# An antibody Fv against an ATP synthase alpha subunit domain

The target is the ATP synthase alpha subunit C-terminal domain-containing protein from a Verrucomicrobiota bacterium.

Target sequence: MEEQVAVMWAMQNGYLDAVPVDRVKEYQLKLQDWLQTRKTALLGAIREKKELDKDLESQLKAALDEFKTTWR

Starting Fv, numbered sequentially along each chain: VH: EVQLVESGAEVKKPGASVKVSCKASGYTSGLHTITWVRQAPGQGLEWMGWIIEQFDFKNYAQRLQGRVTMTTDTSTSTAYMELRSLRSDDTAVYYCARLYFKYSGGRLRKKVPWGQGTLVTVSS VL: DIQMTQSPSSLSASVGDRVTITCRASQSISNFLNWYQQKPGKAPKLLISAASYLQSGVPSRFSGSGSGTDFTLTISSLQPDDFATYYCQQTFDVDRTFGQGTKLEIK

A model of the two together, with the target as the first chain:
Amino acid sequence: MEEQVAVMWAMQNGYLDAVPVDRVKEYQLKLQDWLQTRKTALLGAIREKKELDKDLESQLKAALDEFKTTWR
Amino acid sequence: EVQLVESGAEVKKPGASVKVSCKASGYTSGLHTITWVRQAPGQGLEWMGWIIEQFDFKNYAQRLQGRVTMTTDTSTSTAYMELRSLRSDDTAVYYCARLYFKYSGGRLRKKVPWGQGTLVTVSS
Amino acid sequence: DIQMTQSPSSLSASVGDRVTITCRASQSISNFLNWYQQKPGKAPKLLISAASYLQSGVPSRFSGSGSGTDFTLTISSLQPDDFATYYCQQTFDVDRTFGQGTKLEIK
Repeated sequence: MEEQVAVMWAMQNGYLDAVPVDRVKEYQLKLQDWLQTRKTALLGAIREKKELDKDLESQLKAALDEFKTTWR
Repeated sequence: EVQLVESGAEVKKPGASVKVSCKASGYTSGLHTITWVRQAPGQGLEWMGWIIEQFDFKNYAQRLQGRVTMTTDTSTSTAYMELRSLRSDDTAVYYCARLYFKYSGGRLRKKVPWGQGTLVTVSS
Repeated sequence: DIQMTQSPSSLSASVGDRVTITCRASQSISNFLNWYQQKPGKAPKLLISAASYLQSGVPSRFSGSGSGTDFTLTISSLQPDDFATYYCQQTFDVDRTFGQGTKLEIK
């Protein structure tokens, strides 16, 4: 649930728009795996709050920007 | 390919509530975000909030907090927006939009269909 | 609350013209900006996301640029189908506010 929320938020906010359409699925799957291994506290907070307040959106932006640096 | 059909126009008195529905057709599965936007006559667009289908996960515009509730029924592929304690300045066309990925031709593409809009008129 | 100011509020242009519409944010929003087109009596249509990413099915004569506070939508060679109202929307903040709109008229 919470990793799917993060991916939908990323999609809504243009993080996947730079990705070639034939690699979007790869990007999505790698992002989900990366969040589950590196950002468990963030995912836990998303699950508990059931909304994205300003603090959680800020943490999501930071996480997505960090993941972007690891994408080839 | 996904088409959104909104419920019919409504006339309400101040203090009443309205619930607009947004039914999707042409799909069977997948996660969608649903966004609600309204537009008063002759005015610009106003973002109202968004919800993720199948999850009780949502954000509302700050000025609508306490008056708006957004829900979904995944068994009928229908999203709902309820606005309570209506005022004359809530008179507007209410639009829904969905955002989802579609797999086609070996590629995964973002799609953003819109409903046709629902006029809600609030008059004393 | 992040305020979005579009300029101009309206303009008239001829088929074939290069048209530029600007949008300014009251604080930095990085590239978290969408552009929409709306024709009278119709729902808005998303043209560009993340300041510069053209959406599927949108003609290549549309382009977007900018980052931070200043953003531009450009139509390189105006076509009859392009006469509409254009809105920017910031998606940086939880309240995803729209600009007031720019009406693009023929003549």

Every structure and binding outcome here is computed rather than measured.

## The VH loops and the target's N-terminal region

The first mutant carries VH F101L, in CDR-H3, where the phenylalanine rests against target Met11, Leu16 and Val24. With this change, the binder is predicted to hold the target more firmly, and the mutant becomes the baseline. Leucine keeps Met11 and Val24 but gives up Leu16, while VH Arg109 reaches target Val21. A smaller, flexible side chain may fit this hydrophobic patch more comfortably than a ring.

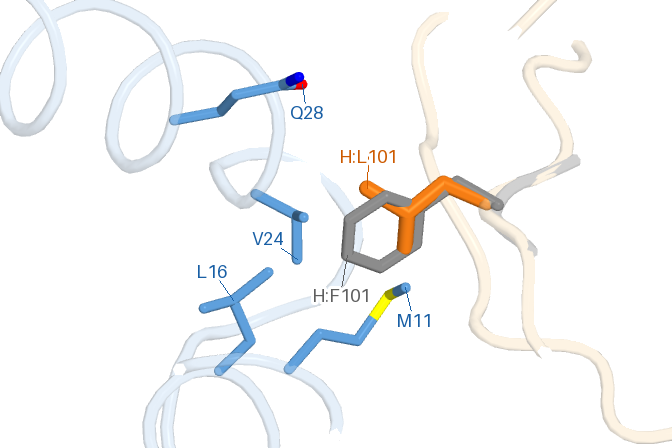
VH F101L beside target Met11, Leu16, Val24 and Gln28, with the old side chain gray, the new one orange and target residues blue. Here and below, any dashes link polar atoms that lie close in one sampled model; the text counts only contacts that most of the models share.

VH W50H alters a CDR-H2 tryptophan that lies against target Gln12. The predicted verdict is strongly detrimental, so tryptophan stays. Histidine hardly reaches Gln12, suggesting that the broad indole ring fills space that a smaller, more polar ring cannot.

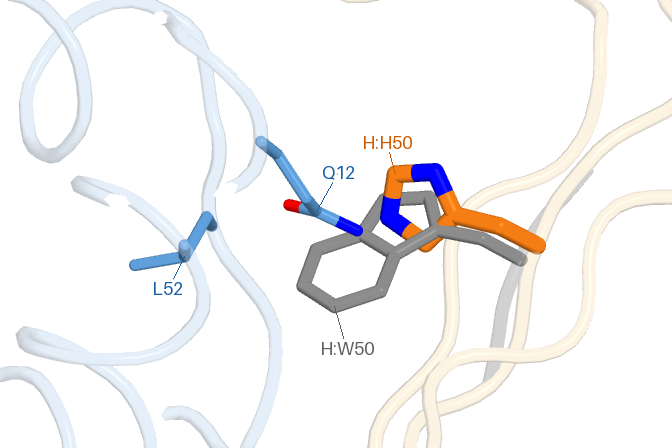
VH W50H with target Gln12 and Leu52.

VH F57Y adds a hydroxyl to a CDR-H2 ring that contacts target Val5, Ile46, Lys50, Glu51 and Leu52. Its predicted affinity comes out about even with the baseline, which is retained. Tyrosine hydrogen-bonds to the backbone of target Ile46 but loses Leu52. With other contacts also shifting, the gains and losses may cancel.

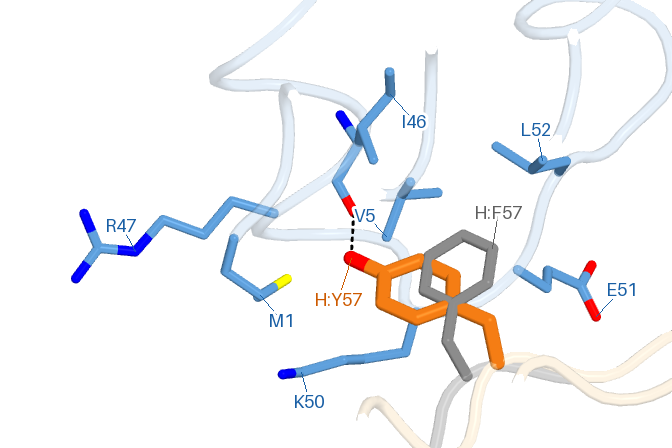
VH F57Y among target Met1, Val5, Ile46, Arg47, Lys50, Glu51 and Leu52.

VH H32F replaces a CDR-H1 histidine that only grazes target Met8. Predicted binding is weaker, and the change is dropped. Phenylalanine makes no more of Met8 than histidine does, and VH Trp50 and Phe55 actually gain contacts, so the contacts do not explain the loss.

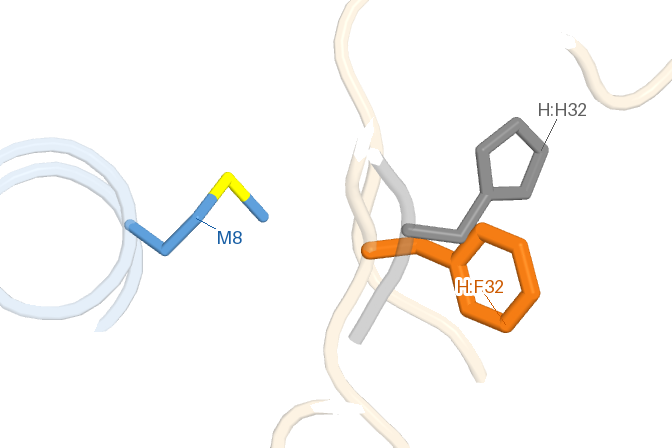
VH H32F near target Met8.

## Around target Met11, Tyr15 and Asp17

VL F32V changes a CDR-L1 ring that sits against target Asn13, Tyr15 and Lys61. The mutant is expected to hold the target less firmly and is set aside. Valine retains only Asn13, and the hydrogen bonds from the VL Phe92 backbone to target Lys61 and from VL Arg96 to target Asn13 disappear. Valine is probably too short to span this surface.

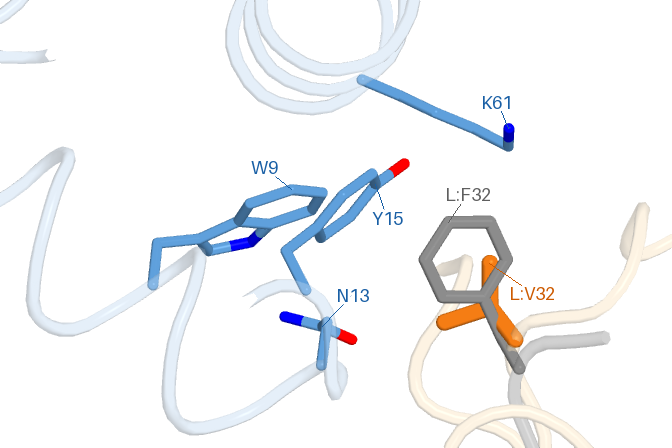
VL F32V with target Trp9, Asn13, Tyr15 and Lys61.

VH L101I swaps the leucine touching target Met11 and Val24 for its isomer. The computed verdict is detrimental, and leucine remains. Isoleucine touches Met11 alone. Because it branches closer to the backbone, it may fail to bridge the patch as leucine does, despite being the same size.

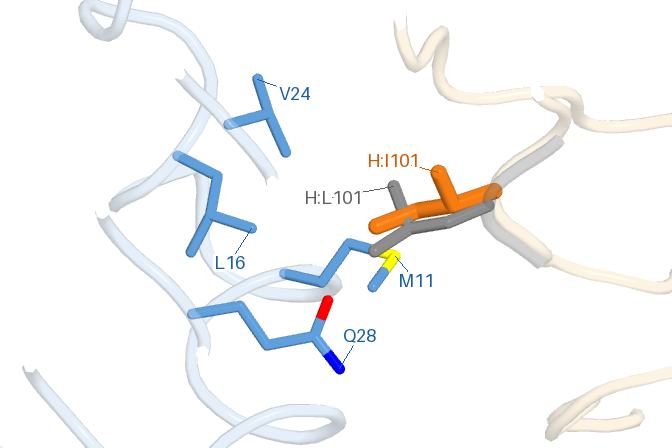
VH L101I beside target Met11, Leu16, Val24 and Gln28.

VH K110N replaces a CDR-H3 lysine that lies along target Met11 and forms a salt bridge with target Asp17. Its predicted affinity falls far behind the baseline, so lysine is kept. Asparagine still touches Met11, but the salt bridge is gone, as is the backbone hydrogen bond between VH Leu108 and target Val21. The charge pair likely helps anchor the whole loop.

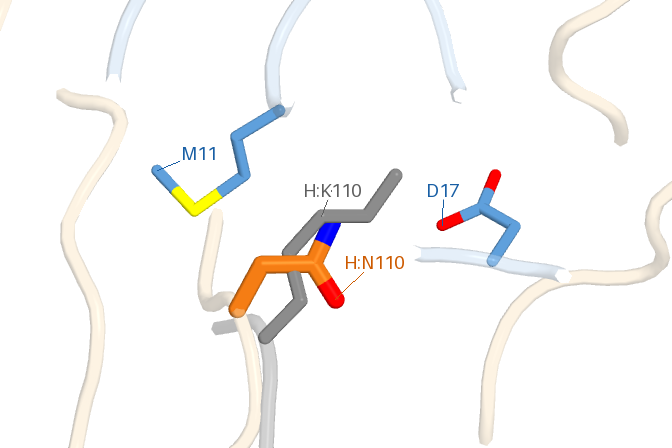
VH K110N with target Met11 and Asp17.

The next mutant combines VH T35E, at a CDR-H1 threonine that just brushes target Gln12, with VH K110Y, at the lysine paired with target Asp17. Modelled binding is much weaker, and neither change is adopted. The complex cannot be modelled reliably, leaving no new contacts to interpret. Losing the positive charge is a plausible cause, given VH K110N, but the added glutamate could also contribute.

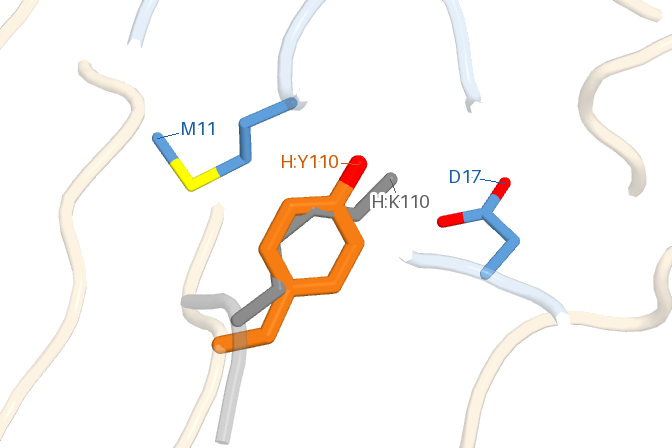
VH K110Y with target Met11 and Asp17.

## CDR-H2 and the CDR-H3 contacts near target Val21

VH W50N and VH F57N together replace the ring on target Gln12 and the ring among target Val5, Ile46 and Lys50 to Leu52. The binder is predicted to hold the target far less firmly, and the baseline stands. No dependable binding arrangement emerges. Two small polar side chains probably cannot cover what the aromatics do, though their separate effects are unknown.

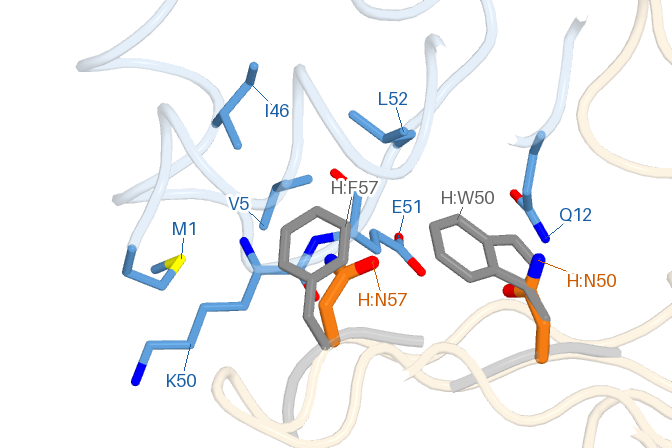
VH F57N and W50N, laid onto the baseline's pose, with target Met1, Val5, Gln12, Ile46, Lys50, Glu51 and Leu52.

VH R107W is paired with VL Y53A. The CDR-H3 arginine contacts target Val21 and Asp22, and the CDR-L2 tyrosine covers target Asp17 and Ala18. The pair is predicted to be detrimental and is discarded. Tryptophan keeps the arginine's partners, while alanine scarcely meets Asp17. VH Trp50 loses target Gln12, and VH Leu108 loses its backbone bond to target Val21. These disturbances may explain the decline, but cannot be assigned to either change.

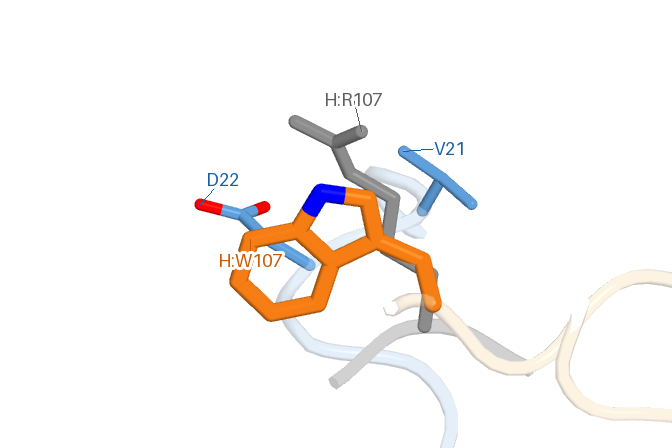
VH R107W with target Val21 and Asp22.

Another mutant joins VH F55L with VH L108F. The CDR-H2 phenylalanine touches target Met1 and Gln4, while the CDR-H3 leucine touches target Val24 and Lys25 and bonds backbone to backbone with target Val21. Predicted affinity comes out ahead, and both changes enter the baseline. VH Leu55 keeps Met1, VH Phe108 keeps Val24 and the backbone bond, and VH Asn59 gains packing on target Leu52. Each changed residue has fewer partners, so the contacts offer no clear explanation, and neither change can take the credit alone.

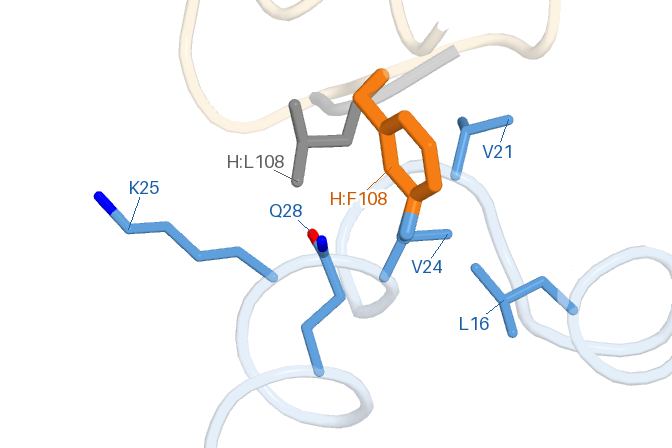
VH L108F among target Leu16, Val21, Val24, Lys25 and Gln28.

VH Y103N changes a CDR-H3 tyrosine with no consistent target contact. Predicted binding is stronger, making this mutant the baseline. Asparagine also stays clear of the target, but VH Leu55 now touches target Gln4 and VH Leu101 regains target Val24. The benefit may be indirect, through the shape of the loop.

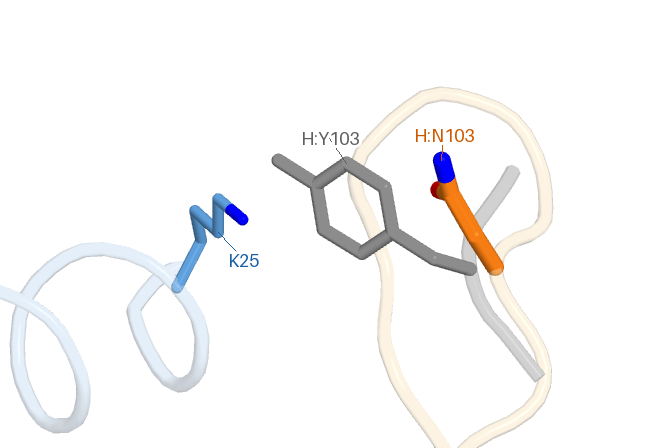
VH Y103N near target Lys25.

## The VL contacts and the edges of the VH loops

VL Y53G removes the ring over target Asp17 and Ala18, while VL F92Y alters a CDR-L3 residue that rests on target Lys61 and hydrogen-bonds to it through its backbone. The binder is expected to hold the target about as firmly, and the baseline is unchanged. Glycine makes no lasting contact, and tyrosine preserves both Lys61 interactions. The VL Tyr53 ring appears dispensable, unless the other change compensates for it.

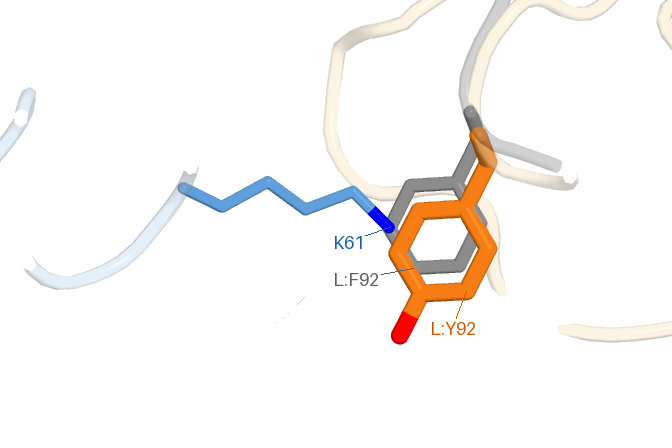
VL F92Y with target Lys61.

VH G106A adds a methyl group at a CDR-H3 position that skims target Val21 and Asp22. The computed effect is inconsequential, and glycine stays. Alanine is just as peripheral, which probably explains the tolerance, although contacts shift around VH Thr33, Trp50 and Phe57.

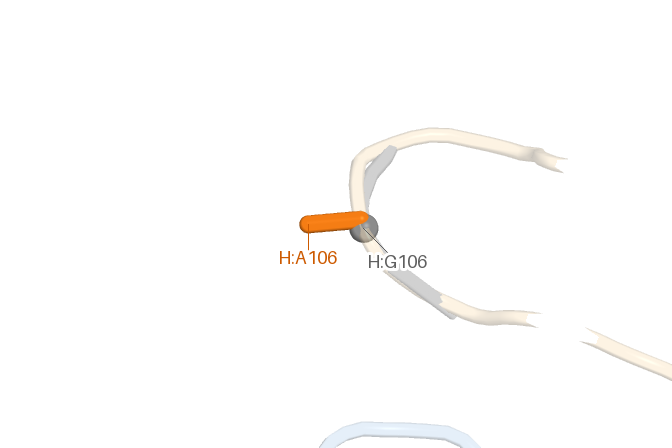
VH G106A, with no target residue close enough to be drawn.

VH R107Q neutralizes the arginine beside target Val21 and Asp22. Predicted affinity comes out roughly level, and the change is not carried forward. Glutamine keeps both contacts, suggesting that a positive charge matters little here, despite the neighboring aspartate.

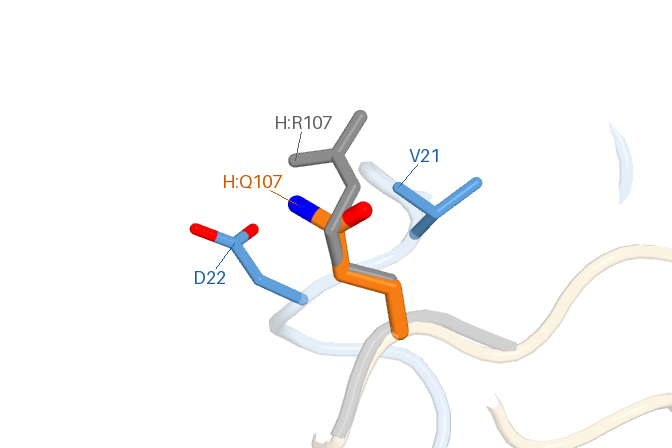
VH R107Q with target Val21 and Asp22.

VH K58N changes a CDR-H2 lysine whose backbone hydrogen-bonds to that of target Lys50. Modelled binding is about the same, so the baseline holds. Asparagine makes the same bond, as expected of an interaction that does not use the side chain.

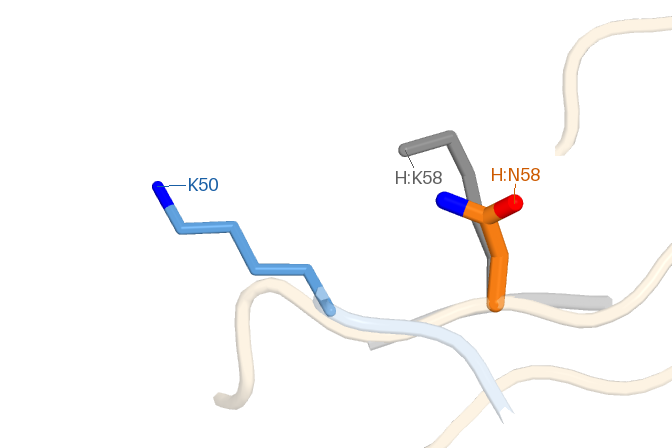
VH K58N with target Lys50.

VH Y100D, at a CDR-H3 tyrosine with only a glancing contact to target Met11, comes with VL F32Y, at the ring against target Asn13, Tyr15 and Lys61. The binder is predicted to hold the target far less firmly, and both changes are dropped. VL Tyr32 gains a hydrogen bond to Tyr15 but loses Asn13. VH Asp100 remains marginal, yet VH Leu101 loses target Val24 and VH Phe108 loses its backbone bond to target Val21. The aspartate may unsettle CDR-H3, though neither change is tested alone.

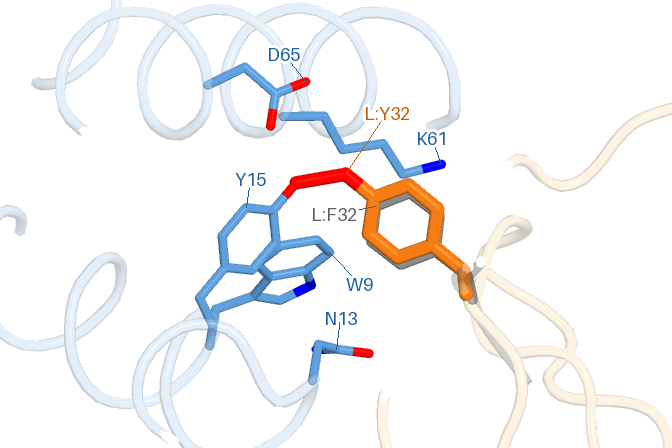
VL F32Y with target Trp9, Asn13, Tyr15, Lys61 and Asp65.

## The resulting interface

The best design carries VH F55L, F101L, Y103N and L108F, with VL unchanged. It is predicted to bind far better than the starting Fv, and its interface is confidently modelled.

Final sequence: VH: EVQLVESGAEVKKPGASVKVSCKASGYTSGLHTITWVRQAPGQGLEWMGWIIEQLDFKNYAQRLQGRVTMTTDTSTSTAYMELRSLRSDDTAVYYCARLYLKNSGGRFRKKVPWGQGTLVTVSS VL: DIQMTQSPSSLSASVGDRVTITCRASQSISNFLNWYQQKPGKAPKLLISAASYLQSGVPSRFSGSGSGTDFTLTISSLQPDDFATYYCQQTFDVDRTFGQGTKLEIK

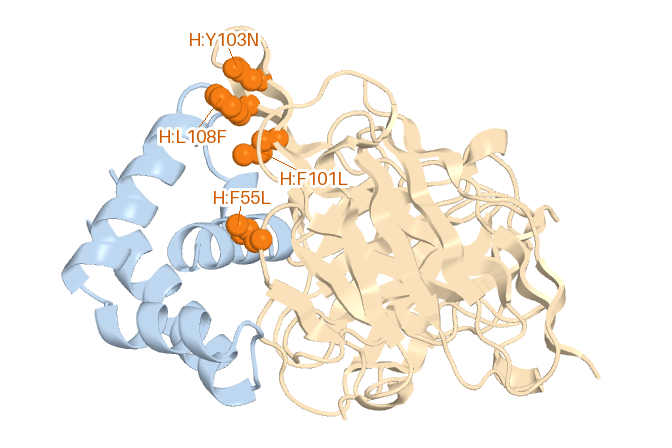
The final complex, with the target pale blue, the binder pale orange and side chains that differ from the start as orange spheres.

## What this target wants from a binder

The predictions favor a large aromatic at VH 50 against target Trp9 and Gln12, and lysine at VH 110 opposite target Asp17. On the hydrophobic patch at target Met11 and Val24, they prefer leucine at VH 101 to phenylalanine or isoleucine. Phenylalanine suits VL 32, where it spans target Asn13, Tyr15 and Lys61, and either phenylalanine or tyrosine serves at VH 57. Leucine at VH 55 and phenylalanine at VH 108 are supported as a pair, and asparagine is preferred to tyrosine at VH 103.

There is some freedom at VH 58, 106 and 107, and possibly at VL 53 and 92. The predictions argue against shrinking VH Trp50 or VL Phe32, removing the charge of VH Lys110, placing phenylalanine at VH 32, or combining VH Y100D with VL F32Y. They also favor preserving the backbone hydrogen bond from VH 108 to target Val21, whose loss accompanies several declines in predicted binding.